Q: The target is a carrier domain-containing protein from Actinomycetes, with this sequence: MTAPALDDWLAEKIAGYLSVTPESVDRDRSLADYGLDSVYAVTLCGEIEDEFGLVVEPTLAWDHPTVNAMSDHLETLLGSGV

The starting antibody Fv is: VH: QVQLQESGPGLVKPSETLSLTCTVSGGSIINGNYSWGWIRQPPGKGLEWIGSIARLGYTYYNPSLKSRVTISVDTSKNQFSLKMNSMTAADTAVYYCARIDVLSSPDDPGRPFAVLLYWGQGTLVTVSS VL: QSALTQPPSVSGAPGQRVAISCTGSSANIGSGGGVHWYQQLPRTAPKLLIYGNNNRLSGVPDRFSGSQSGTSASLVITGLQPEDEADYFCQSRDRSLRAAVFGTGTKVTVL

Computed backbone of the complex, before any changes:
Amino acid sequence: MTAPALDDWLAEKIAGYLSVTPESVDRDRSLADYGLDSVYAVTLCGEIEDEFGLVVEPTLAWDHPTVNAMSDHLETLLGSGV
Amino acid sequence: QVQLQESGPGLVKPSETLSLTCTVSGGSIINGNYSWGWIRQPPGKGLEWIGSIARLGYTYYNPSLKSRVTISVDTSKNQFSLKMNSMTAADTAVYYCARIDVLSSPDDPGRPFAVLLYWGQGTLVTVSS
Amino acid sequence: QSALTQPPSVSGAPGQRVAISCTGSSANIGSGGGVHWYQQLPRTAPKLLIYGNNNRLSGVPDRFSGSQSGTSASLVITGLQPEDEADYFCQSRDRSLRAAVFGTGTKVTVL
Repeated sequence: MTAPALDDWLAEKIAGYLSVTPESVDRDRSLADYGLDSVYAVTLCGEIEDEFGLVVEPTLAWDHPTVNAMSDHLETLLGSGV
Repeated sequence: QVQLQESGPGLVKPSETLSLTCTVSGGSIINGNYSWGWIRQPPGKGLEWIGSIARLGYTYYNPSLKSRVTISVDTSKNQFSLKMNSMTAADTAVYYCARIDVLSSPDDPGRPFAVLLYWGQGTLVTVSS
Repeated sequence: QSALTQPPSVSGAPGQRVAISCTGSSANIGSGGGVHWYQQLPRTAPKLLIYGNNNRLSGVPDRFSGSQSGTSASLVITGLQPEDEADYFCQSRDRSLRAAVFGTGTKVTVL
């Protein structure tokens, strides 16, 4: 089972929500600045749990407010962030 | 108290495959949020991360070794294993297995760190004809 | 493989202070994932001392302390004791490689 590219996966999810290309997502820009609403933030936690088997706090997008910050946190929880 | 012990051949011929097993005691591989790693150290030299296997079977490999490394788990024996193909003299090293724990910062509980917390005692593997 | 740079050796008399530097890049130490420090006594496995820059594990004496700034980290040992004579390795995750990277190692000698 290959390791997931979490930053790419997250950028694709965010791009889909915003109806833009993944390449146009600034991975260091605050998700709140993109207008990510709280309903999608919670939905994203569910998608992460379904895809990666991780139990994440519902505050994930506020605690780790960029694609890169969230990716680093999830990689740590998967044990890849050694 | 969890303990890790490496086992396998101490001598491998060039071009052959190394196969090492780490036996975990005092804890179960399938319980908890642990990952399991392999690290090596050439004699008198530094440490090199080889790779790890995380929960749900995700594997992570050092890019410099990725093409020749496989890490797997045998839950029925409470073991995880390393296979490394195409061994050369440069692969002579002490090989360690380790448990990777996720520890929180006391000052910031939302900032966890993945660390190599418990190590086996290591096993020397020599690659020689 | 990429490695973090450490001095090959440092030394001090009992009771003195030594510092071990660990220099990396924006892809590893500078990415904010934390710097971890391992002690390796002769012919033994490494042992984690400090994780996440400055968090001591339980049982590690408070004479050991760590810090990180920019792309560098430091381990400081105060009140140096004979039993501190060992090799010390820093370690960070490298975001570009998606891999753990270790420092080159520092031998601490107690005079």

Where do they meet?

A: The site joins the target's N-terminal stretch, helix residues Glu51 and Phe52, a helix bearing Asp72 and Glu75, and the tail ending at Val82. All structures and outcomes here come from computation, with nothing measured experimentally. Numbering is sequential along each chain. Binder residues are marked VH or VL, and unmarked ones are the target's.

Q: With the start as the baseline, what does VH p.Leu116Lys + VL p.Ser92His do?

A: VH Leu116 in CDR-H3 packs against Val82, which VL Ser92 in CDR-L3 only grazes. The design scores far below the baseline and has no reliable pose. Burying charge beside valine may be costly, though the histidine could also contribute.

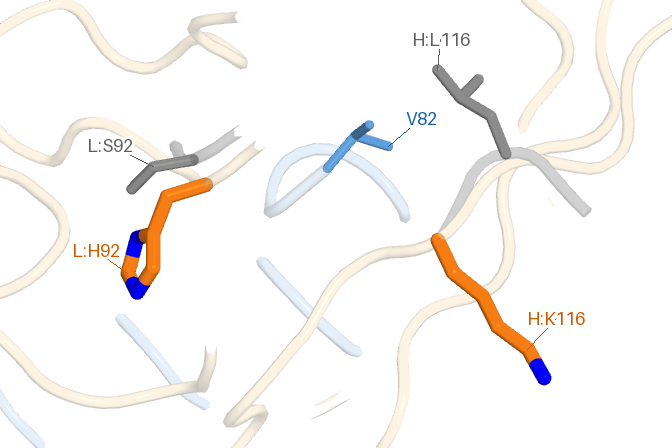
VH p.Leu116Lys + VL p.Ser92His near Val82, overlaid on the earlier pose, with old side chains gray, new ones orange and target residues blue. The close-ups each come from a single predicted structure, whose polar contacts are dashed; the text counts only contacts that most of the models share.

Q: And VH p.Tyr58Val + VL p.Arg95Tyr?

A: VH Tyr58 in CDR-H2 lies against Met1, Ala3 and Pro4 and hydrogen-bonds to Glu51's backbone; VL Arg95 in CDR-L3 forms a salt bridge with Asp72. This is a much poorer predicted binder, with uncertain placement. Losing both the ring's packing and the charge pair plausibly explains it.

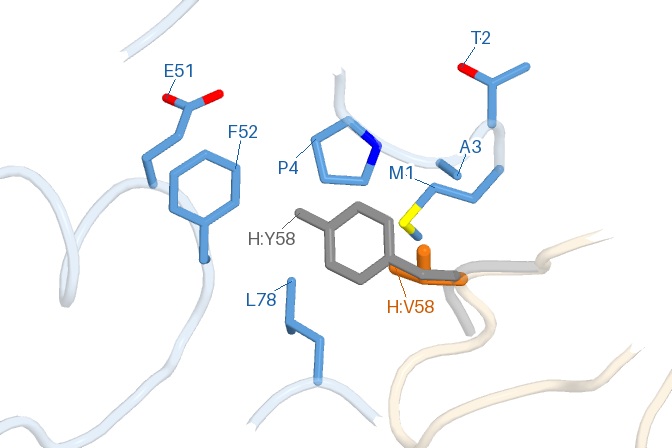
VH p.Tyr58Val on the earlier pose, near Met1 to Pro4, Glu51 and Phe52.

Q: What about VH p.Leu56Asn + VL p.Gly33Arg?

A: VH Leu56 in CDR-H2 brushes Met1, Phe52 and Gly53, while VL Gly33 in CDR-L1 has no stable contact. The pair is predicted to strengthen binding and becomes the baseline. The asparagine hydrogen-bonds to Phe52's backbone, and the arginine pairs with Asp72 and Glu75, although VL Arg98 loses its bridge to Glu75. Either substitution could supply the gain.

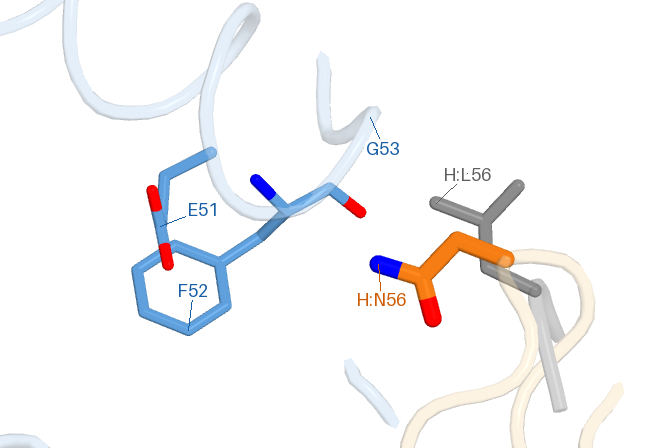
VH p.Leu56Asn beside Glu51, Phe52 and Gly53.

Q: How does VH p.Tyr60Phe fare?

A: This CDR-H2 tyrosine rests on Ala3 and Ser80. The design scores above the baseline and replaces it. Phenylalanine keeps both contacts and adds Leu78, suggesting that this partly nonpolar spot suits a ring without the hydroxyl.

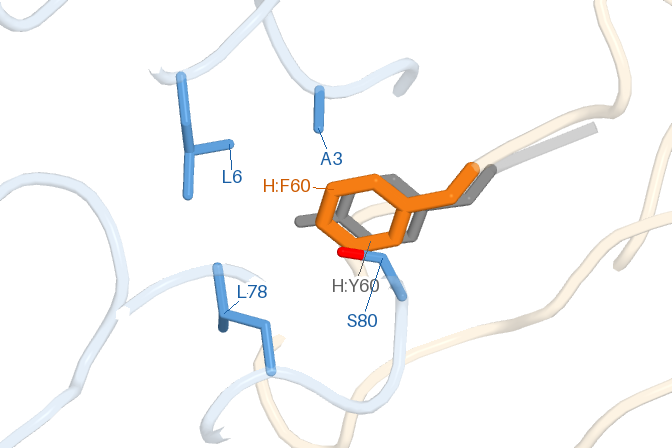
VH p.Tyr60Phe among Ala3, Leu6, Leu78 and Ser80.

Q: What follows from VH p.Asn56Leu + VH p.Phe60Leu?

A: The asparagine bonds to Phe52's backbone, and the ring touches Ala3, Leu78 and Ser80. The result is a poorer predicted binder. That bond disappears, and VH Leu60 meets Glu75 and Ser80, perhaps because it cannot span the target's two ends as the ring does.

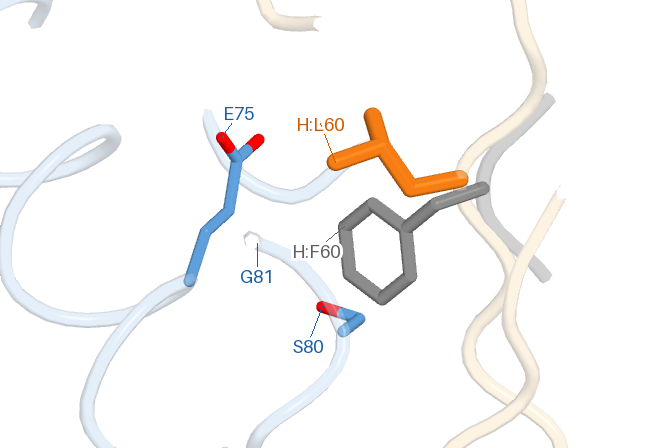
VH p.Phe60Leu near Glu75, Ser80 and Gly81, with the old binder overlaid on the new pose.

Q: And VH p.Tyr58Arg + VL p.Arg95His?

A: The tyrosine covers Met1 to Ala3 and Phe52 and bonds to Glu51; VL Arg95 pairs with Asp72. Binding is predicted to weaken sharply. VH Arg58 gains a salt bridge to Glu51, but the histidine hardly reaches Asp72, and VH Thr59 loses its backbone bonds to Met1 and Ala3. The new bridge apparently cannot compensate.

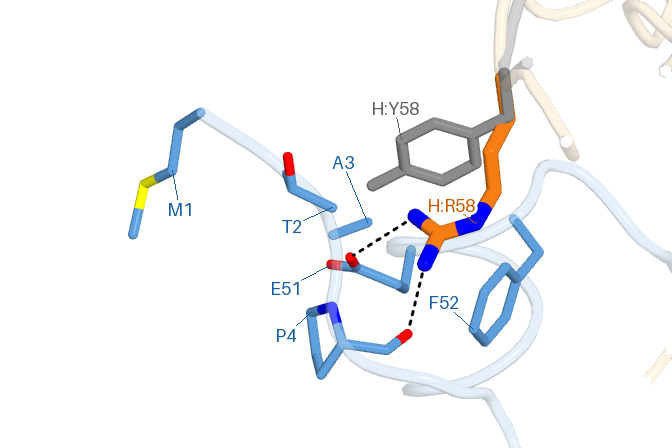
VH p.Tyr58Arg with Met1 to Pro4, Glu51 and Phe52.

Q: What about VH p.Ser35Gly + VH p.Leu116Ile?

A: VH Ser35 in CDR-H1 hydrogen-bonds to Leu78's backbone, and the leucine contacts Val82. This scores below the baseline. Isoleucine retains Val82, while glycine bonds to Gly79 through the backbone. Contacts with Met1 are lost elsewhere, which may account for the drop.

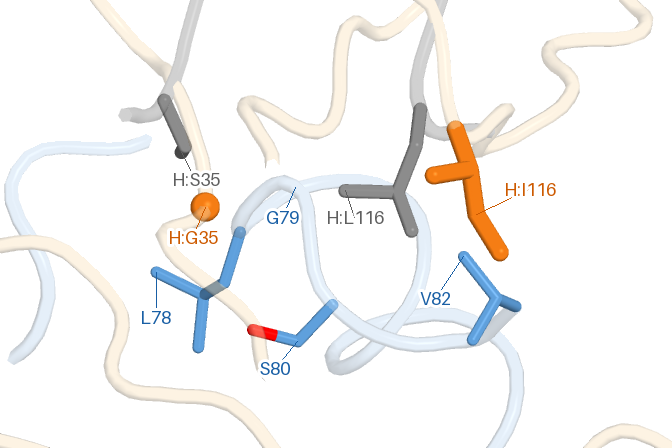
VH p.Ser35Gly + VH p.Leu116Ile beside Leu78, Gly79, Ser80 and Val82.

Q: What does VH p.Ile30Ser + VH p.Arg55Gln do?

A: Neither residue, in CDR-H1 and CDR-H2 respectively, contacts the target consistently in the baseline. The design is a better predicted binder and is carried forward. Neither replacement makes a lasting contact, so the contacts leave this gain unexplained.

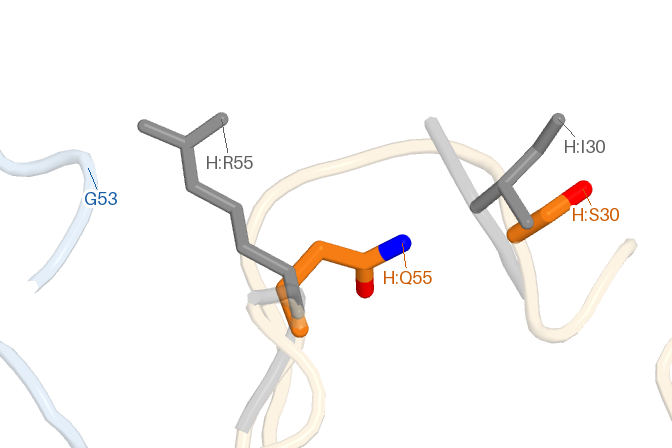
VH p.Ile30Ser + VH p.Arg55Gln, with Gly53 drawn.

Q: And VH p.Gly57Ser + VH p.Ile100Thr?

A: VH Gly57 in CDR-H2 grazes Met1; VH Ile100 in CDR-H3 sits against Gly79 and Val82. The pair scores far below the baseline. Threonine keeps those contacts, serine makes no stable one, and VH Asn56 loses its bond to Phe52. Added polarity near Val82 or an altered CDR-H2 turn could be responsible.

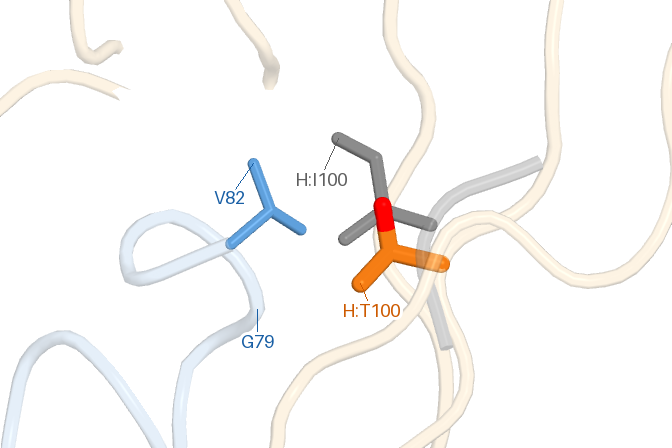
VH p.Ile100Thr beside Gly79 and Val82.

Q: How about VH p.Ser52Asp + VL p.Ser92Gly?

A: VH Ser52 in CDR-H2 lightly touches Gly79 and Ser80, as VL Ser92 does Val82. This is a much poorer predicted binder. Contacts change little and offer no clear explanation, though an unpaired carboxylate near the tail may be costly.

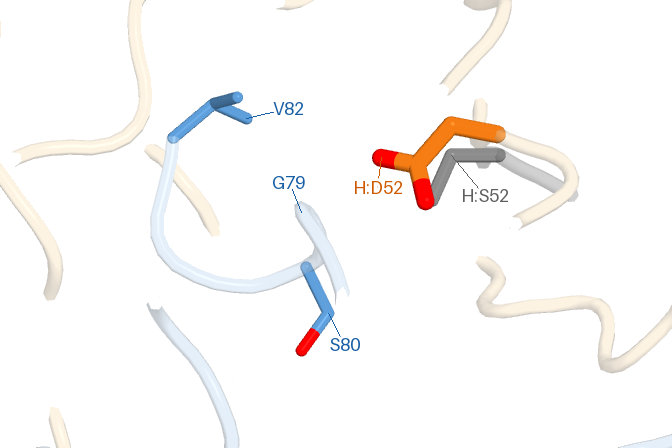
VH p.Ser52Asp near Gly79, Ser80 and Val82.

Q: What happens with VH p.Ala114Lys?

A: This CDR-H3 alanine nestles against Thr76, Gly79 and Val82. Lysine is predicted to weaken binding greatly, and no dependable pose emerges. There is probably little room beyond a methyl group.

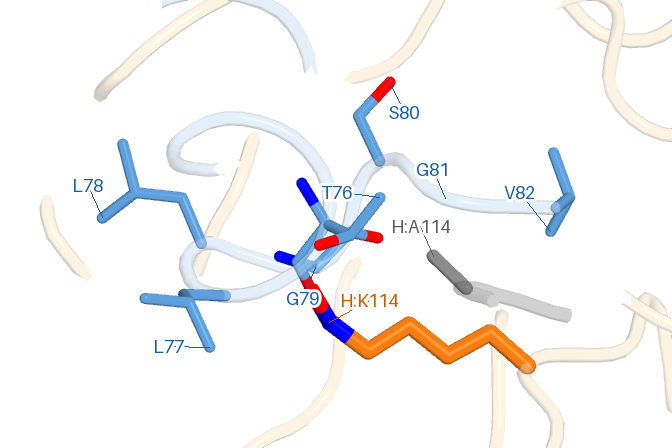
VH p.Ala114Lys with Thr76 through Val82.

Q: And VH p.Asn56Leu + VL p.Ala100Ser?

A: The asparagine bonds to Phe52, and VL Ala100 in CDR-L3 touches Val82. The design scores far below the baseline. Leucine forfeits the bond; serine gains one to Val82's backbone, but framework VH Trp49 and VL Arg93 stop packing against that valine. Losses at either place could matter.

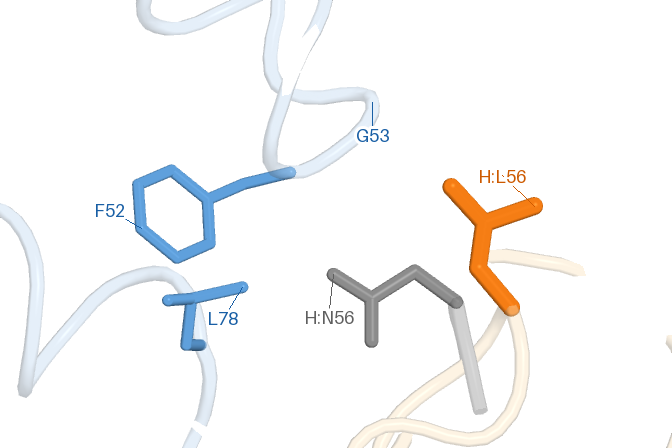
VH p.Asn56Leu near Phe52, Gly53 and Leu78.

Q: What does VL p.Arg95Thr do alone?

A: The arginine lies against Asn68 and pairs with Asp72. Threonine makes a much poorer predicted binder. It touches Asp72 without a salt bridge, and CDR-H2 loses contacts with Met1, Thr2 and Phe52. The charge pair may help position the whole target.

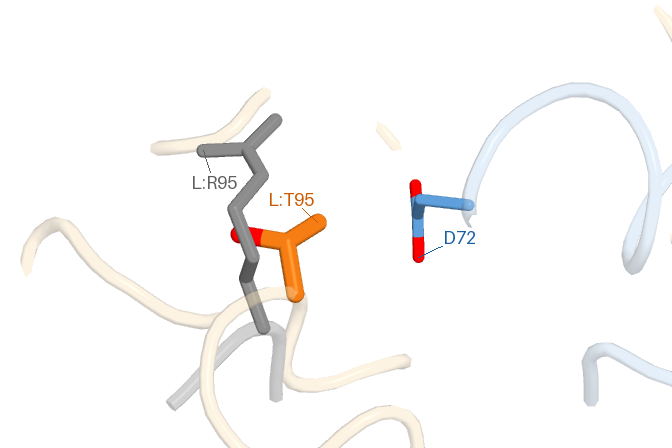
VL p.Arg95Thr beside Asp72, with the old binder overlaid on the new pose.

Q: And VH p.Tyr61Lys?

A: This CDR-H2 tyrosine leans on Thr2. The substitution is predicted to weaken binding. Lysine hydrogen-bonds to Thr2 instead, which seems worth less than the ring's packing.

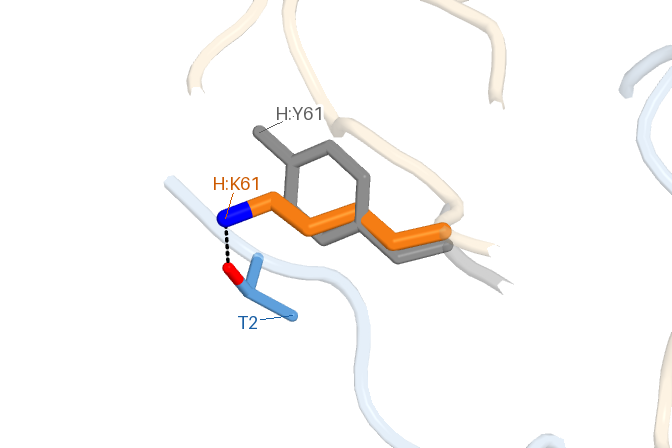
VH p.Tyr61Lys beside Thr2.

Q: What about VH p.Tyr58Arg + VL p.Arg95Asn?

A: The tyrosine spans Met1 to Pro4, Glu51 and Phe52, while VL Arg95 engages Asn68 and Asp72. This scores far below the baseline. VH Arg58 bridges to Glu51 but gives up the N-terminal packing, and asparagine only skims Asp72. Both losses may contribute.

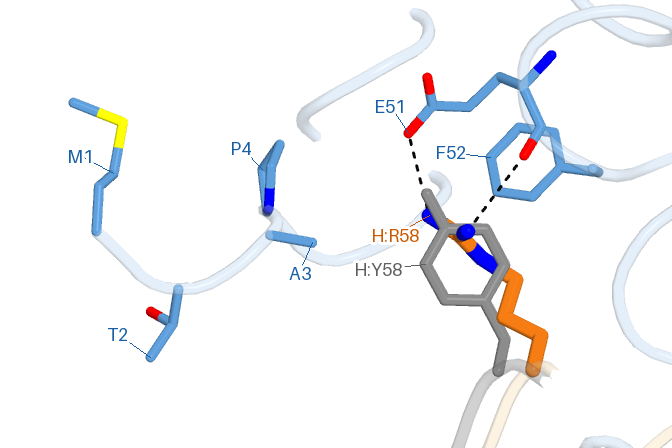
VH p.Tyr58Arg among Met1 to Pro4, Glu51 and Phe52.

Q: How does VH p.Ala114Thr fare?

A: The alanine fits against Thr76, Gly79 and Val82. Predicted binding weakens greatly. The pose moves, leaving threonine against Ser80, Gly81 and Val82 and breaking the bonds from VH Ser35 and VH Asn56. As with lysine, crowding is the likely cause.

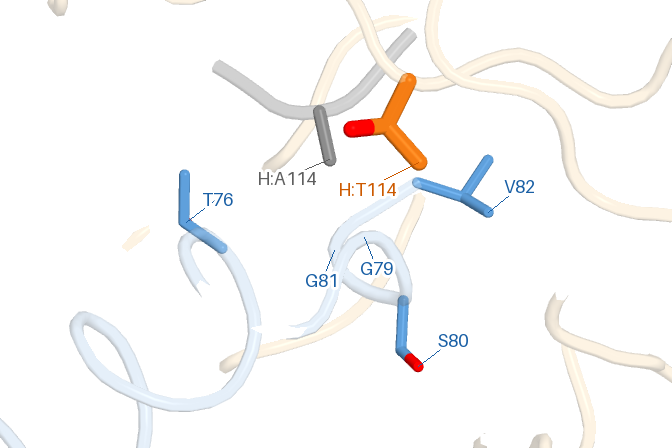
VH p.Ala114Thr with Thr76 and Gly79 through Val82.

Q: And VH p.Gly57Ile + VH p.Phe113Ser?

A: The glycine brushes Met1, and VH Phe113 in CDR-H3 brushes Thr76. The design is a far poorer predicted binder. Isoleucine grazes Thr2, serine has no lasting contact, and VH Asn56 and VH Tyr58 lose interactions. The CDR-H2 turn may need glycine, or the phenylalanine may support its own loop.

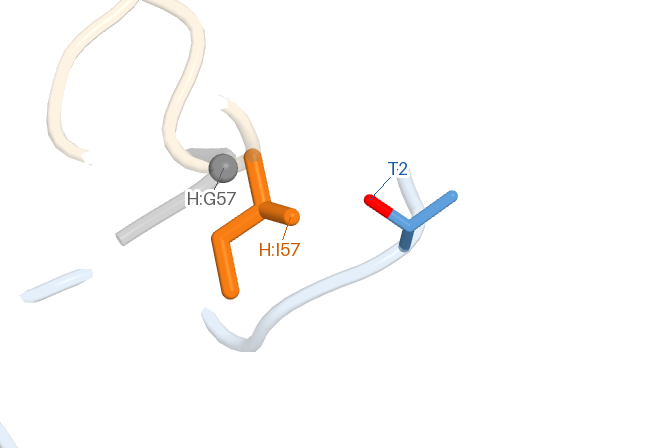
VH p.Gly57Ile near Thr2, with the old binder overlaid on the new pose.

Q: What comes of VH p.Ser35Asn + VH p.Gly57Phe?

A: The serine bonds to Leu78's backbone, and the glycine just reaches Met1. This scores far below the baseline. Asparagine bonds to the Leu78 and Gly79 backbones and phenylalanine skims Ala3 and Pro4, but the target is repositioned. VH Asn56 loses its Phe52 bond, as in every design replacing VH Gly57, hinting at a disturbed turn.

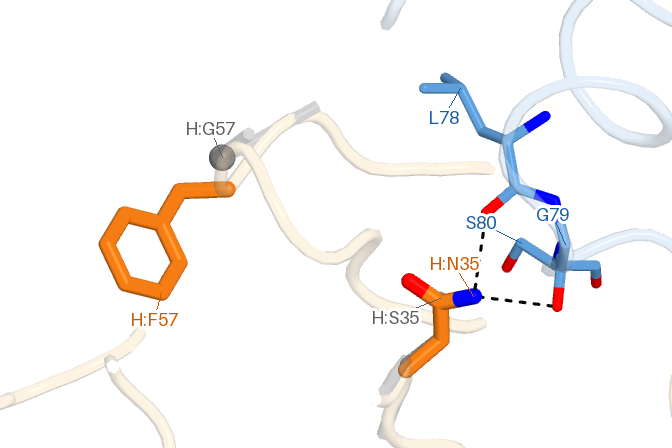
VH p.Ser35Asn + VH p.Gly57Phe near Leu78, Gly79 and Ser80, with the old binder overlaid on the new pose.

Q: Which design is best overall?

A: The one carrying VH p.Ile30Ser + VH p.Arg55Gln + VH p.Leu56Asn + VH p.Tyr60Phe + VL p.Gly33Arg. It is a far better predicted binder than the start, with a confidently modelled interface. Its sequence is: VH: QVQLQESGPGLVKPSETLSLTCTVSGGSISNGNYSWGWIRQPPGKGLEWIGSIAQNGYTFYNPSLKSRVTISVDTSKNQFSLKMNSMTAADTAVYYCARIDVLSSPDDPGRPFAVLLYWGQGTLVTVSS VL: QSALTQPPSVSGAPGQRVAISCTGSSANIGSGRGVHWYQQLPRTAPKLLIYGNNNRLSGVPDRFSGSQSGTSASLVITGLQPEDEADYFCQSRDRSLRAAVFGTGTKVTVL

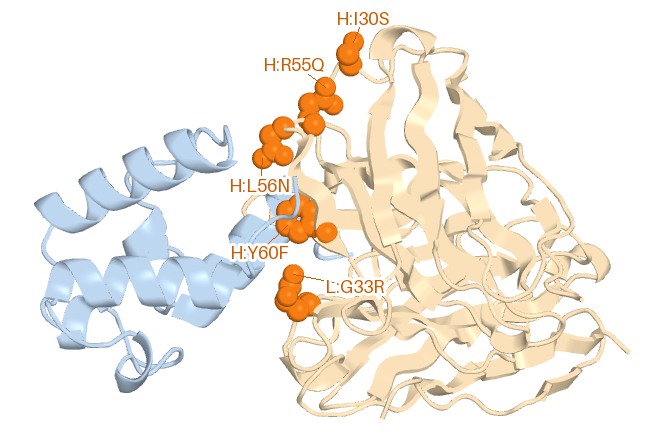
The whole final complex, with the target pale blue, the binder pale orange and side chains that differ from the start as orange spheres.

Q: What does this target want from a binder?

A: The predictions favor arginines at VL 33, 93 and 95, facing acidic Asp72 and Glu75; only position 95 is tested alone. Around Val82 they favor a nonpolar pocket of VH Trp49, VH Ile100, VH Leu116, VL Ala100 and a small VH Ala114, with VH Ser35 holding the nearby backbone.

In CDR-H2, they favor aromatic VH Tyr58, VH Phe60 and VH Tyr61 along the target's N-terminus, backbone pairing through VH Thr59, and VH Asn56 bonding to Phe52 beside VH Gly57. They disfavor enlarging VH Ala114, removing VL Arg95's charge or trading VH Tyr61's ring for lysine. Replacing VH Gly57 or VH Tyr58, or adding polarity around Val82, also looks unfavorable, though that evidence rests mainly on paired substitutions.